The target is a DUF6894 domain-containing protein from Sphingomonadaceae.

Target sequence: MPRFFFHVHNGHGETHDDEGLDLPGQSHARSVAIDSIRSILAEEARHGLIDLQGHIDITEGADVLFTIAFTEAFELKLPVGSNA

Starting antibody Fv, with heavy (HC) and light (LC) chains each numbered sequentially: VH: EVQLQESGPSLVKPSQTLSLTCSVTGDSESLYALSWIRKFPGNKLEYMGYIEDDGYALYHPSLKSRISITRDTSKNQHYLQLSSVTTEDTATYYCANTRLRYWGEGTLVTVSA VL: DIVLTQSPATLSVTPGDSVSLSCRASQSILDRLHWYQQKSHESPRLLIKYASELYSGIPSRFSGSGSGTDFTLSINSVETEDFGMYFCQQAFSERRTFGGGTKLEIK

Predicted structure:
Amino acid sequence: MPRFFFHVHNGHGETHDDEGLDLPGQSHARSVAIDSIRSILAEEARHGLIDLQGHIDITEGADVLFTIAFTEAFELKLPVGSNA
Amino acid sequence: EVQLQESGPSLVKPSQTLSLTCSVTGDSESLYALSWIRKFPGNKLEYMGYIEDDGYALYHPSLKSRISITRDTSKNQHYLQLSSVTTEDTATYYCANTRLRYWGEGTLVTVSA
Amino acid sequence: DIVLTQSPATLSVTPGDSVSLSCRASQSILDRLHWYQQKSHESPRLLIKYASELYSGIPSRFSGSGSGTDFTLSINSVETEDFGMYFCQQAFSERRTFGGGTKLEIK
């Protein structure tokens, strides 16, 4: 199984993944990254912050295979009320 | 060194299914996922989709109802099927690895009555 | 999907000229932009990866710059072998997309 690494970039900087995870393919790596983003943001939300300025890089060796922005892990619905 | 070669009919009639094979030879380090790309007349490229070693496939949304990407790992072959073709599917079809570093030579498929 | 807009559509130059090709993304793609060259009857050839990293075996007259949404491919002193199509491609998303291309042709 290929080994994927998950490097987190957010307002606190970069958190490198030095261990990685053996997964069957990129679809599994995407699911792991999505779950990680949701976990990070859920913890921040407990402290009154929802900061979507971040992403996870999924790498194999030195190559970035793809990137998931924090905004991609959620469907955000905001109230309409710009003139209220 | 990895080599990719597309093969299949060069002429397909409208409403039929376009079927292509990508054969992979040489150093196989990059074979666990493969992409299909096509180049239309007028030099526009479209990323059609890819398949991973575990069989997961991701397709361009406009093709999702007509496209199938499959493989046979025992033969080192990948397959593209595009159903219900029209003349707008006339293009040069390429296979490539997911990082798009290694490309096949491409094969022109013409859809004509 | 992430749209890449290349300009100009065609660039006519004399060998020895220096040129720059533009690629603009519809959203930030960080540095996940790659540049390809395609000559007639050939498959695309990778030139630059991650906006600015020269791929192995590519002549040093090619260089890339930019990040976020605005990217540039530069060719210092164009040679006759450089004429052809140039495409940018984003690798930020798993759904790769390509720019519309710039044709570099002899004047």
């Amino acid at each position: 199984m290929p080994r994927f690494f998950f490097h987190v970039h957010n307002g606190h900087g970069e958190t490198h993944d030095d261990e990685g995870l053996d997964l069957p393919g990129q679809s599994h790596a995407r699911s792991v990254a999505i779950d990680s983003i949701r976990s990070i943001l859920a913890e921040e939300a407990r402290h009154g912050l929802i900061d979507l300025q971040g992403h996870i890089d999924i790498t194999e060796g030195a190559d970035v295979l793809f990137t998931i922005a924090f905004t991609e892990a959620f469907e955000l619905k905001l109230p309409v009320g710009s003139n209220a | 060194e990895v080599q990719l070669q597309e093969s299949g009919p060069s002429l397909v009639k409208p409403s039929q299914t376009l079927s292509l094979t990508c054969s992979v030879t040489g150093d196989s380090e990059s074979l666990y996922a493969l992409s299909w790309i096509r180049k239309f007349p007028g030099n526009k490229l479209e990323y059609m989709g890819y398949i991973e070693d575990d069989g997961y496939a991701l397709y361009h949304p406009s093709l999702k109802s007509r496209i199938s990407i499959t493989r046979d790992t025992s033969k080192n072959q990948h397959y593209l099927q595009l159903s219900s073709v029209t003349t707008e599917d006339t293009a040069t079809y390429y296979c490539a690895n997911t990082r798009l570093r290694y490309w096949g030579e491409g094969t022109l498929v013409t859809v004509s009555a | 999907d992430i749209v890449l807009t290349q300009s100009p559509a065609t660039l006519s130059v004399t060998p020895g000229d220096s040129v720059s090709l533009s690629c603009r993304a519809s959203q930030s793609i960080l540095d996940r932009l790659h540049w390809y060259q395609q000559k007639s009857h050939e498959s695309p050839r990778l030139l630059i990866k991650y906006a600015s990293e020269l791929y192995s075996g590519i002549p040093s007259r090619f260089s890339g710059s930019g990040s976020g949404t605005d990217f540039t491919l530069s060719i210092n002193s164009v040679e006759t072998e450089d004429f052809g199509m140039y495409f940018c491609q984003q690798a930020f998303s798993e759904r790769r997309t390509f720019g519309g291309g710039t044709k570099l042709e002899i004047k």

All structures and outcomes here are computed predictions about the binding interface, not measurements.

## Step 1

The replacements are HC Tyr56→Ser and LC Tyr50→Trp. HC Tyr56 rests on target Ser27, while LC Tyr50 lies against target Val64 and hydrogen-bonds to its backbone. Would one anticipate weaker binding than for the starting design?

Prediction: Yes, weaker binding is anticipated. No reliable pose emerges. Serine may be too small to cover target Ser27, or tryptophan unable to copy the hydroxyl's bond.

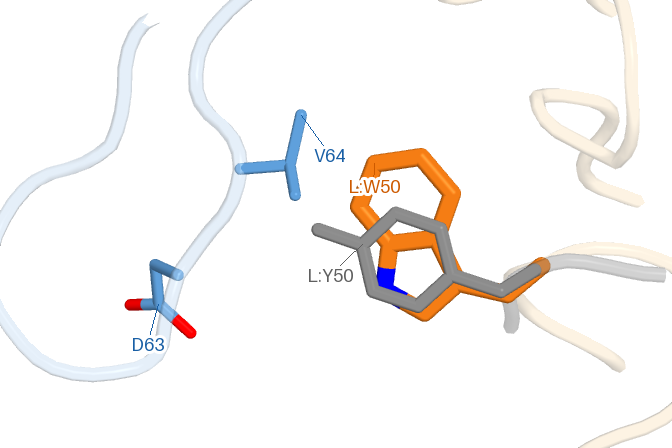
LC Tyr50→Trp beside target Asp63 and Val64, with the old side chain gray, the new orange and the target blue. The close-ups each come from a single predicted structure, whose polar contacts are dashed; some don't hold up in repeat predictions, and the text doesn't count them.

## Step 2

In CDR-L3, LC Ala91 grazes target Leu65 and Phe66, and LC Phe92 rests on target Thr67, bonding backbone to backbone. Evaluate LC Ala91→Gln with LC Phe92→Tyr: is the predicted binding better, worse or equivalent?

Prediction: Far better, and both are carried forward. LC Gln91 hydrogen-bonds to the target's Val64 backbone and packs against Leu65; LC Tyr92 keeps the Thr67 contacts. Glutamine's reach toward the strand plausibly helps, though neither replacement is tested alone.

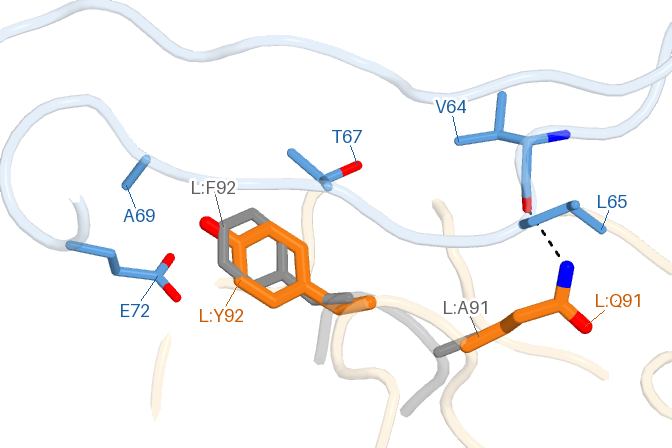
LC Ala91→Gln and Phe92→Tyr near target Val64, Leu65 and Thr67.

## Step 3

HC Tyr50 only brushes target Gln26 and Ser27, while LC Gln91 engages target Val64 and Leu65. Are HC Tyr50→His and LC Gln91→Ile tolerated without loss of predicted affinity?

Prediction: No, affinity is lost. HC His50 makes no lasting contact, and LC Ile91 merely skims the strand. Its short, branched side chain may lack the necessary reach.

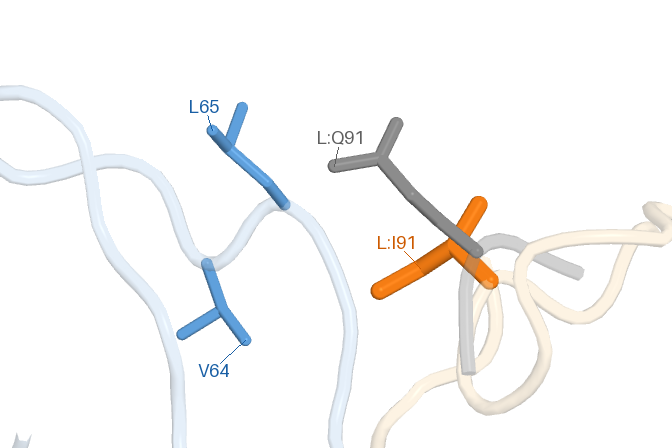
LC Gln91→Ile beside target Val64 and Leu65.

## Step 4

LC Leu30 sits against target His55, and LC Ser93 lightly touches target Phe66. Sort LC Leu30→Phe with LC Ser93→Ile by expected binding: stronger, weaker or no change?

Prediction: Much weaker. The complex cannot be placed with confidence. Both side chains grow, so crowding is a possible cause.

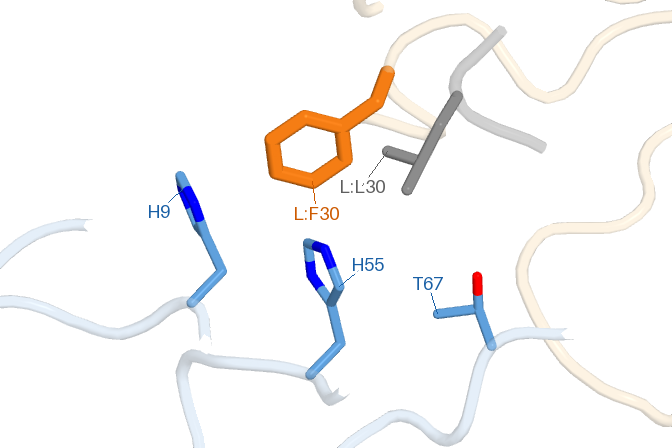
LC Leu30→Phe near target His9, His55 and Thr67.

## Step 5

LC Tyr92 pairs with target Thr67, next to LC Ser93's faint contact with target Phe66. Would one anticipate that LC Tyr92→Phe with LC Ser93→Thr binds less well than the best design so far?

Prediction: Yes, much weaker binding is anticipated. Both positions keep their contacts, although packing disappears between HC Glu52 and target Gln26, and between LC Tyr50 and target Asp63. The local contacts do not explain so large a drop.

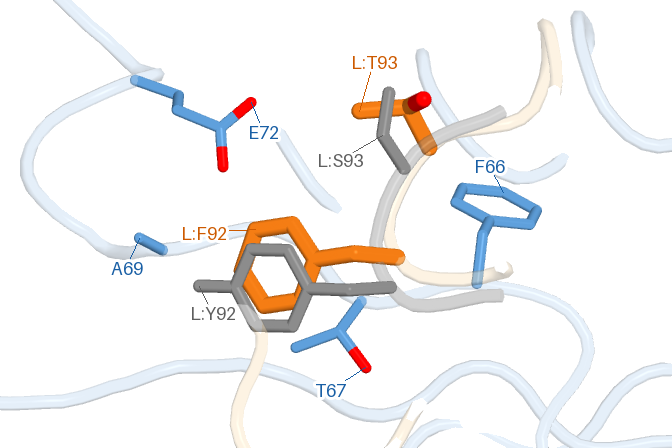
LC Tyr92→Phe and Ser93→Thr near target Phe66, Thr67 and Ala69.

## Step 6

The same residues, facing target Thr67 and Phe66, now undergo LC Tyr92→Glu and LC Ser93→Thr. Is the modelled binder better, worse or equivalent?

Prediction: Far worse, with no dependable pose. Glutamate trades a packing ring for a charge, but LC Thr93, shared with step 5, could also be responsible.

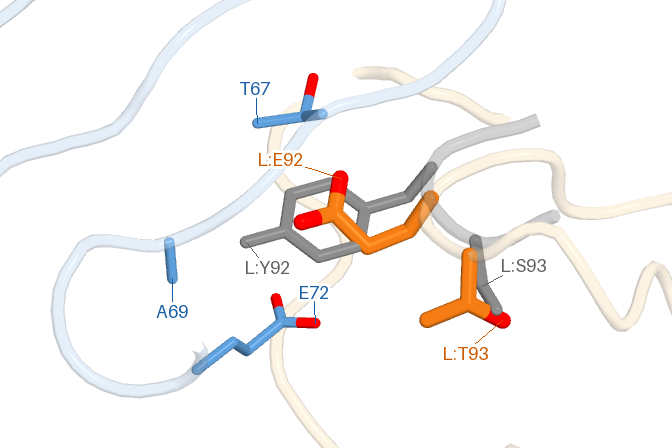
LC Tyr92→Glu and Ser93→Thr near target Thr67, Ala69 and Glu72.

## Step 7

LC Arg32 forms a salt bridge with target Asp57, lies against Val64 and hydrogen-bonds to Thr67. LC Arg96 bonds to the target's Leu65 backbone. Does predicted affinity survive LC Arg32→Gln with LC Arg96→Thr?

Prediction: No, it falls sharply, and the binding mode is uncertain. Neutral glutamine cannot form a salt bridge, and threonine is probably too short to reach the strand.

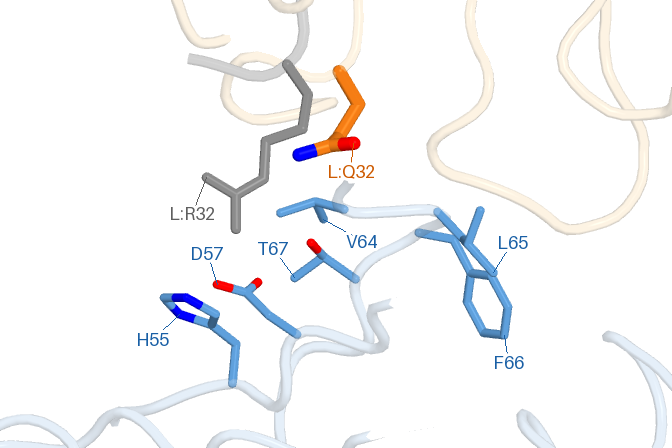
LC Arg32→Gln near target Asp57, Val64 and Thr67.

## Step 8

HC Tyr32 nestles among target Pro2, Phe4, Gly25 and Glu60, hydrogen-bonding to the last. LC Tyr50 touches target Asp63 and bonds to the Val64 backbone. Where do HC Tyr32→Asn and LC Tyr50→Leu fall in expected binding: stronger, weaker or unchanged?

Prediction: Much weaker. HC Asn32 holds no stable contact, LC Leu50 just grazes target Val64, and LC Gln91 loses its backbone bond. Both tyrosines seem to supply reach that shorter residues lack.

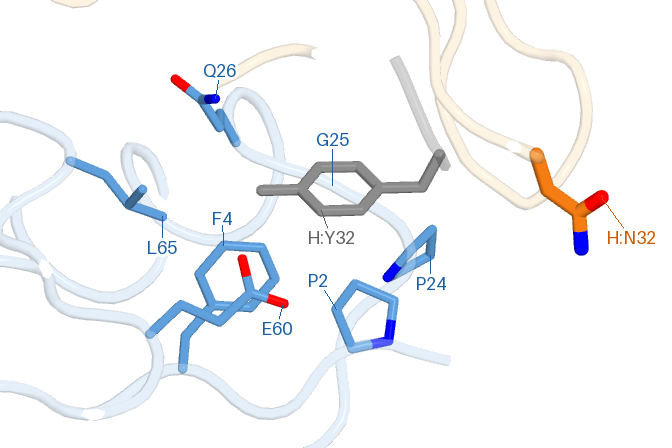
HC Tyr32→Asn near target Pro2, Phe4, Gly25 and Glu60.

## Step 9

HC Arg99 forms salt bridges with target Glu60 and Asp63, bonds to the Glu60 backbone and touches Leu65. LC Leu30 meets target His55. Would one anticipate weaker binding from HC Arg99→Tyr with LC Leu30→Tyr?

Prediction: Yes, far weaker, with no trustworthy pose. A rigid ring may fit poorly at either site; step 4 also placed one at LC 30.

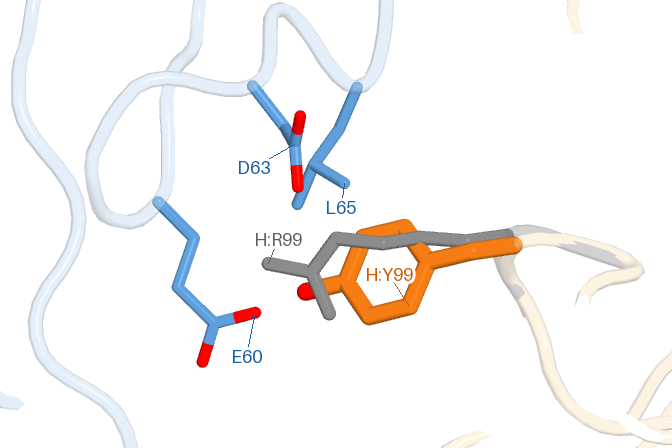
HC Arg99→Tyr, laid onto the earlier design's pose, near target Glu60, Asp63 and Leu65.

## Step 10

HC Arg101 pairs with target Asp63, while LC Arg32 contacts target Asp57, Val64 and Thr67. Evaluate HC Arg101→Ser with LC Arg32→Ile: better, worse or equivalent in predicted binding?

Prediction: Far worse. The docking is unresolved, plausibly because both aspartates lose a positive partner.

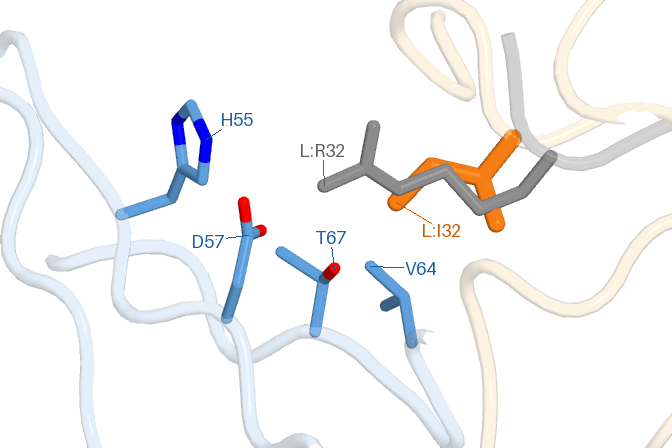
LC Arg32→Ile near target Asp57, Val64 and Thr67.

## Step 11

HC Glu52 lies along target Gly25 to Ser27, bonding to the Gln26 and Ser27 backbone and also to the serine itself. HC Arg99 bridges target Glu60 and Asp63. Are HC Glu52→Asp and HC Arg99→Val tolerated without loss of predicted affinity?

Prediction: Yes, affinity even improves, and both are carried forward. HC Asp52 keeps the backbone bonds, while HC Val99 gives up the salt bridges and rests on target Asp63. New hydrogen bonds join HC Thr98 to target Gln26, and LC Tyr50 to target Asp63 in place of packing. Shorter side chains may let these neighbors settle into position.

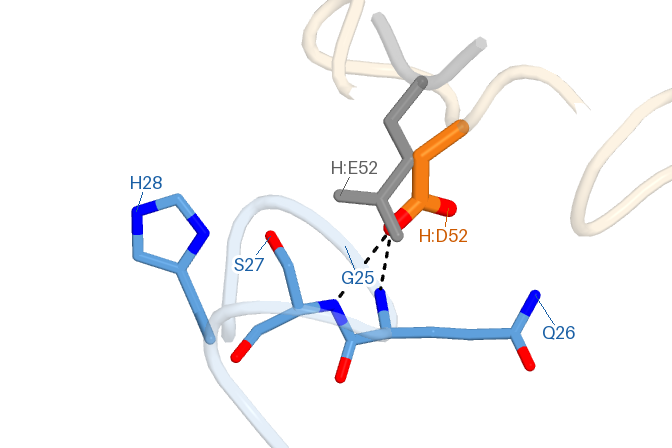
HC Glu52→Asp beside target Gly25, Gln26, Ser27 and His28.

## Step 12

HC Tyr32 leans on target Glu60. LC Tyr50 hydrogen-bonds to target Asp63 and the Val64 backbone. Sort HC Tyr32→Leu with LC Tyr50→Phe by expected binding: stronger, weaker or no change?

Prediction: Much weaker. HC Leu32 loses steady contact, and HC Thr98 releases target Gln26. LC Phe50 still packs against target Val64 but makes no hydrogen bonds, suggesting that the hydroxyl matters.

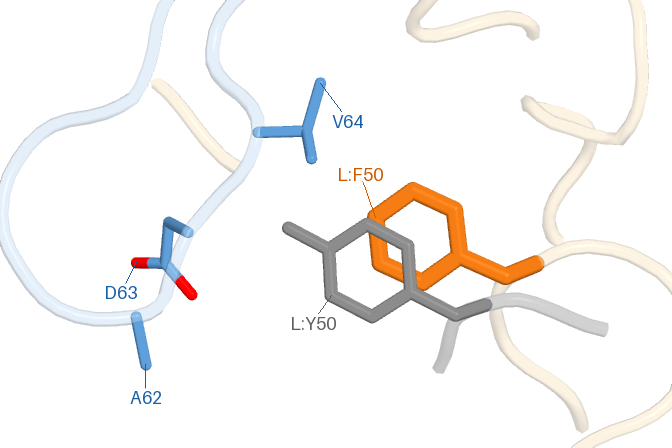
LC Tyr50→Phe beside target Ala62, Asp63 and Val64.

## Step 13

HC Asp54 hydrogen-bonds to target His28, and LC Tyr50 to target Asp63 and Val64. Would one anticipate HC Asp54→Asn with LC Tyr50→His to bind less well than the best design so far?

Prediction: Yes, far less well. HC Asn54 only packs against target Pro24 and His28, and LC His50 against target Val64. HC Asp52 gains a bond to target Ser27, but HC Thr98 and LC Gln91 lose theirs. Histidine probably cannot reach as far as tyrosine's hydroxyl.

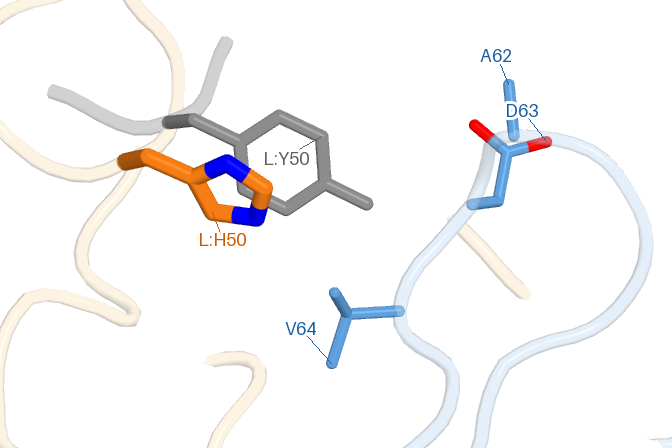
LC Tyr50→His beside target Ala62, Asp63 and Val64.

## Step 14

LC Arg32 pairs with target Asp57 and touches Val64, whose backbone bonds to LC Gln91. Evaluate LC Arg32→Lys with LC Gln91→Met: is the modelled binder better, worse or equivalent?

Prediction: About equivalent, so neither is kept. LC Lys32 preserves both contacts, and LC Met91 exchanges the hydrogen bond for packing against target Leu65. HC Thr98's bond and LC Tyr50's bond to target Asp63 disappear, while CDR-H2 gains contacts with target Pro2, Pro24 and Gln26. Retaining charge at LC 32 and length at LC 91 appears sufficient.

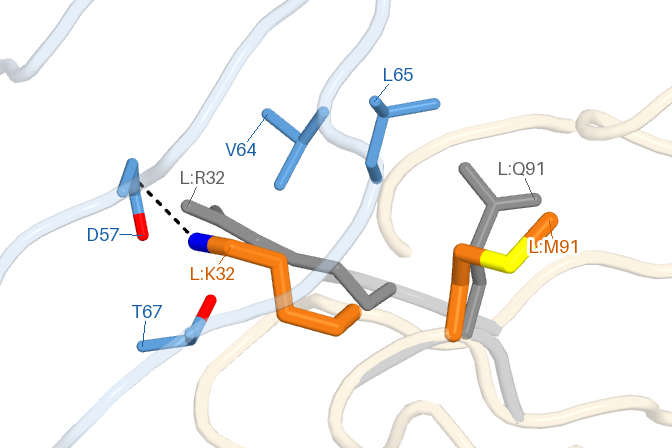
LC Arg32→Lys and Gln91→Met near target Asp57, Val64 and Leu65.

## Step 15

HC Tyr56 covers target Ser27, and LC Tyr92 covers target Thr67. Does predicted affinity hold with HC Tyr56→Met and LC Tyr92→Asp?

Prediction: No, it drops steeply, and no convincing pose is found. Either ring's packing may be missed; as in step 6, an acid occupies LC 92.

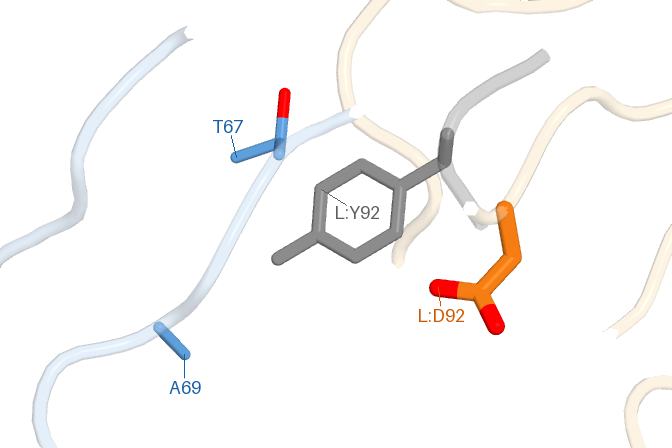
LC Tyr92→Asp, laid onto the earlier design's pose, near target Thr67 and Ala69.

## Step 16

HC Arg101 and LC Arg32 form salt bridges with target Asp63 and Asp57, respectively. Where do HC Arg101→Ile and LC Arg32→His fall in expected binding: stronger, weaker or unchanged?

Prediction: Much weaker, with the pose in doubt. Isoleucine is uncharged and histidine mostly so, which probably leaves the aspartates poorly matched.

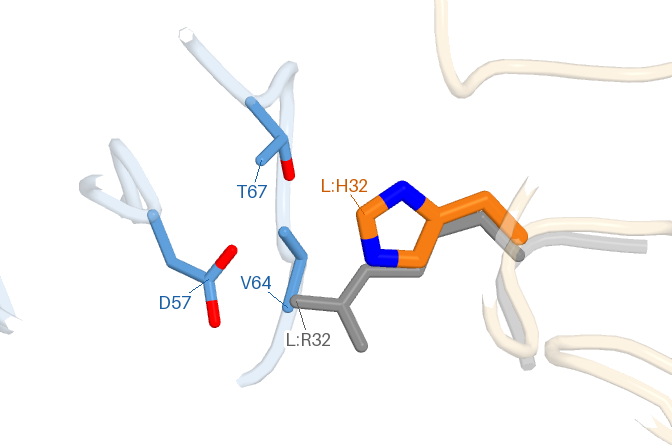
LC Arg32→His, laid onto the earlier design's pose, near target Asp57, Val64 and Thr67.

## Step 17

HC Asp53 skims target Pro2 and Pro24, and HC Asp54 bonds to target His28. Would one anticipate weaker binding from HC Asp53→Ile with HC Asp54→Tyr?

Prediction: Yes, far weaker, and the arrangement is unreliable. Bulkier, uncharged residues may disturb CDR-H2 and forfeit the histidine bond.

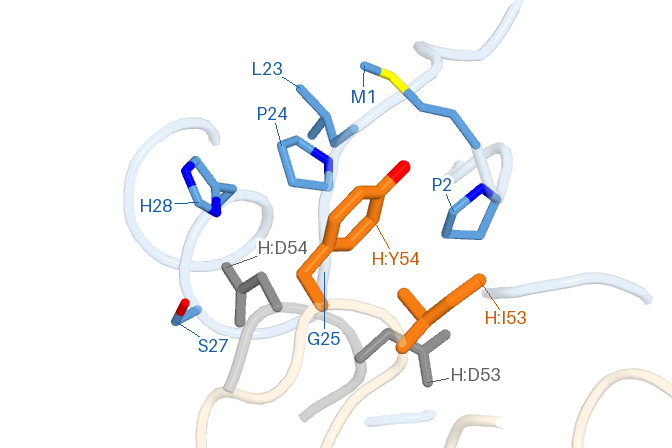
HC Asp53→Ile and Asp54→Tyr near target Pro2, Pro24 and His28.

## Step 18

HC Val99 rests on target Asp63, and LC Arg96 bonds to the target's Leu65 backbone. Evaluate HC Val99→Leu with LC Arg96→Thr: better, worse or equivalent in predicted binding?

Prediction: Worse. HC Leu99 also reaches target Leu65, but LC Thr96 makes no lasting contact. LC Gln91 and HC Asp52 gain bonds to target Leu65 and Ser27, respectively, while those gained in step 11 vanish. Losing arginine's reach probably contributes.

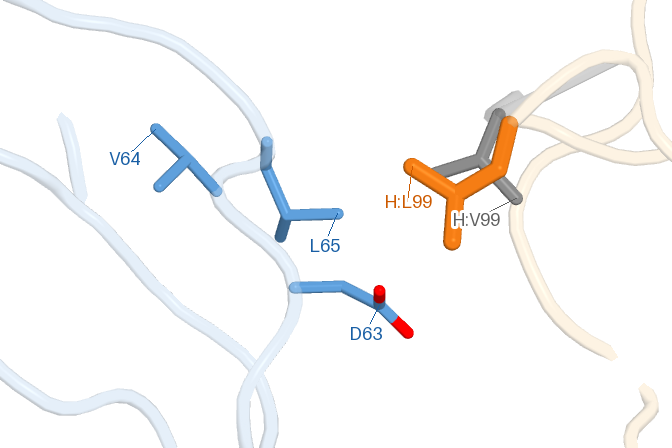
HC Val99→Leu beside target Asp63, Val64 and Leu65.

## What the target wants

The best design is that of step 11, carrying HC Glu52→Asp, HC Arg99→Val, LC Ala91→Gln and LC Phe92→Tyr. It has a confidently modelled interface and is predicted to bind far better than the start.

Final sequence: VH: EVQLQESGPSLVKPSQTLSLTCSVTGDSESLYALSWIRKFPGNKLEYMGYIDDDGYALYHPSLKSRISITRDTSKNQHYLQLSSVTTEDTATYYCANTVLRYWGEGTLVTVSA VL: DIVLTQSPATLSVTPGDSVSLSCRASQSILDRLHWYQQKSHESPRLLIKYASELYSGIPSRFSGSGSGTDFTLSINSVETEDFGMYFCQQQYSERRTFGGGTKLEIK

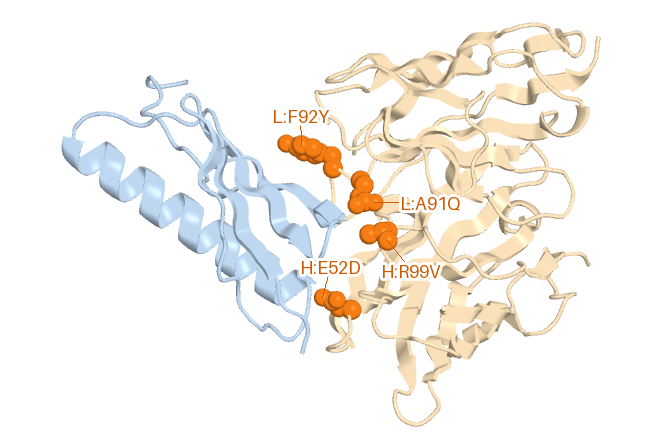
The final complex, with the target pale blue, the binder pale orange and the changed side chains as orange spheres.

Since replacements came in pairs, individual preferences are inferred. Along the target's Asp63 to Thr67 strand, the predictions favor tyrosine at LC 50 and 92, a long unbranched glutamine or methionine at LC 91, and arginine at LC 96. They favor positive partners for target Asp57 (arginine or lysine at LC 32) and Asp63 (HC Arg101), while compact valine suits HC 99. LC Glu94 pairs with target Arg30, though it is never varied.

At the start of the target's helix, Gln26 to His28, they favor aspartates at HC 52 and 54 and tyrosine at HC 56, with HC Tyr32 covering target Glu60 nearby. They argue against rings at LC 30, branched residues at LC 93, acids at LC 92, bulk at HC 53 and 54, and losing the charge at LC 32 or the hydroxyl at LC 50.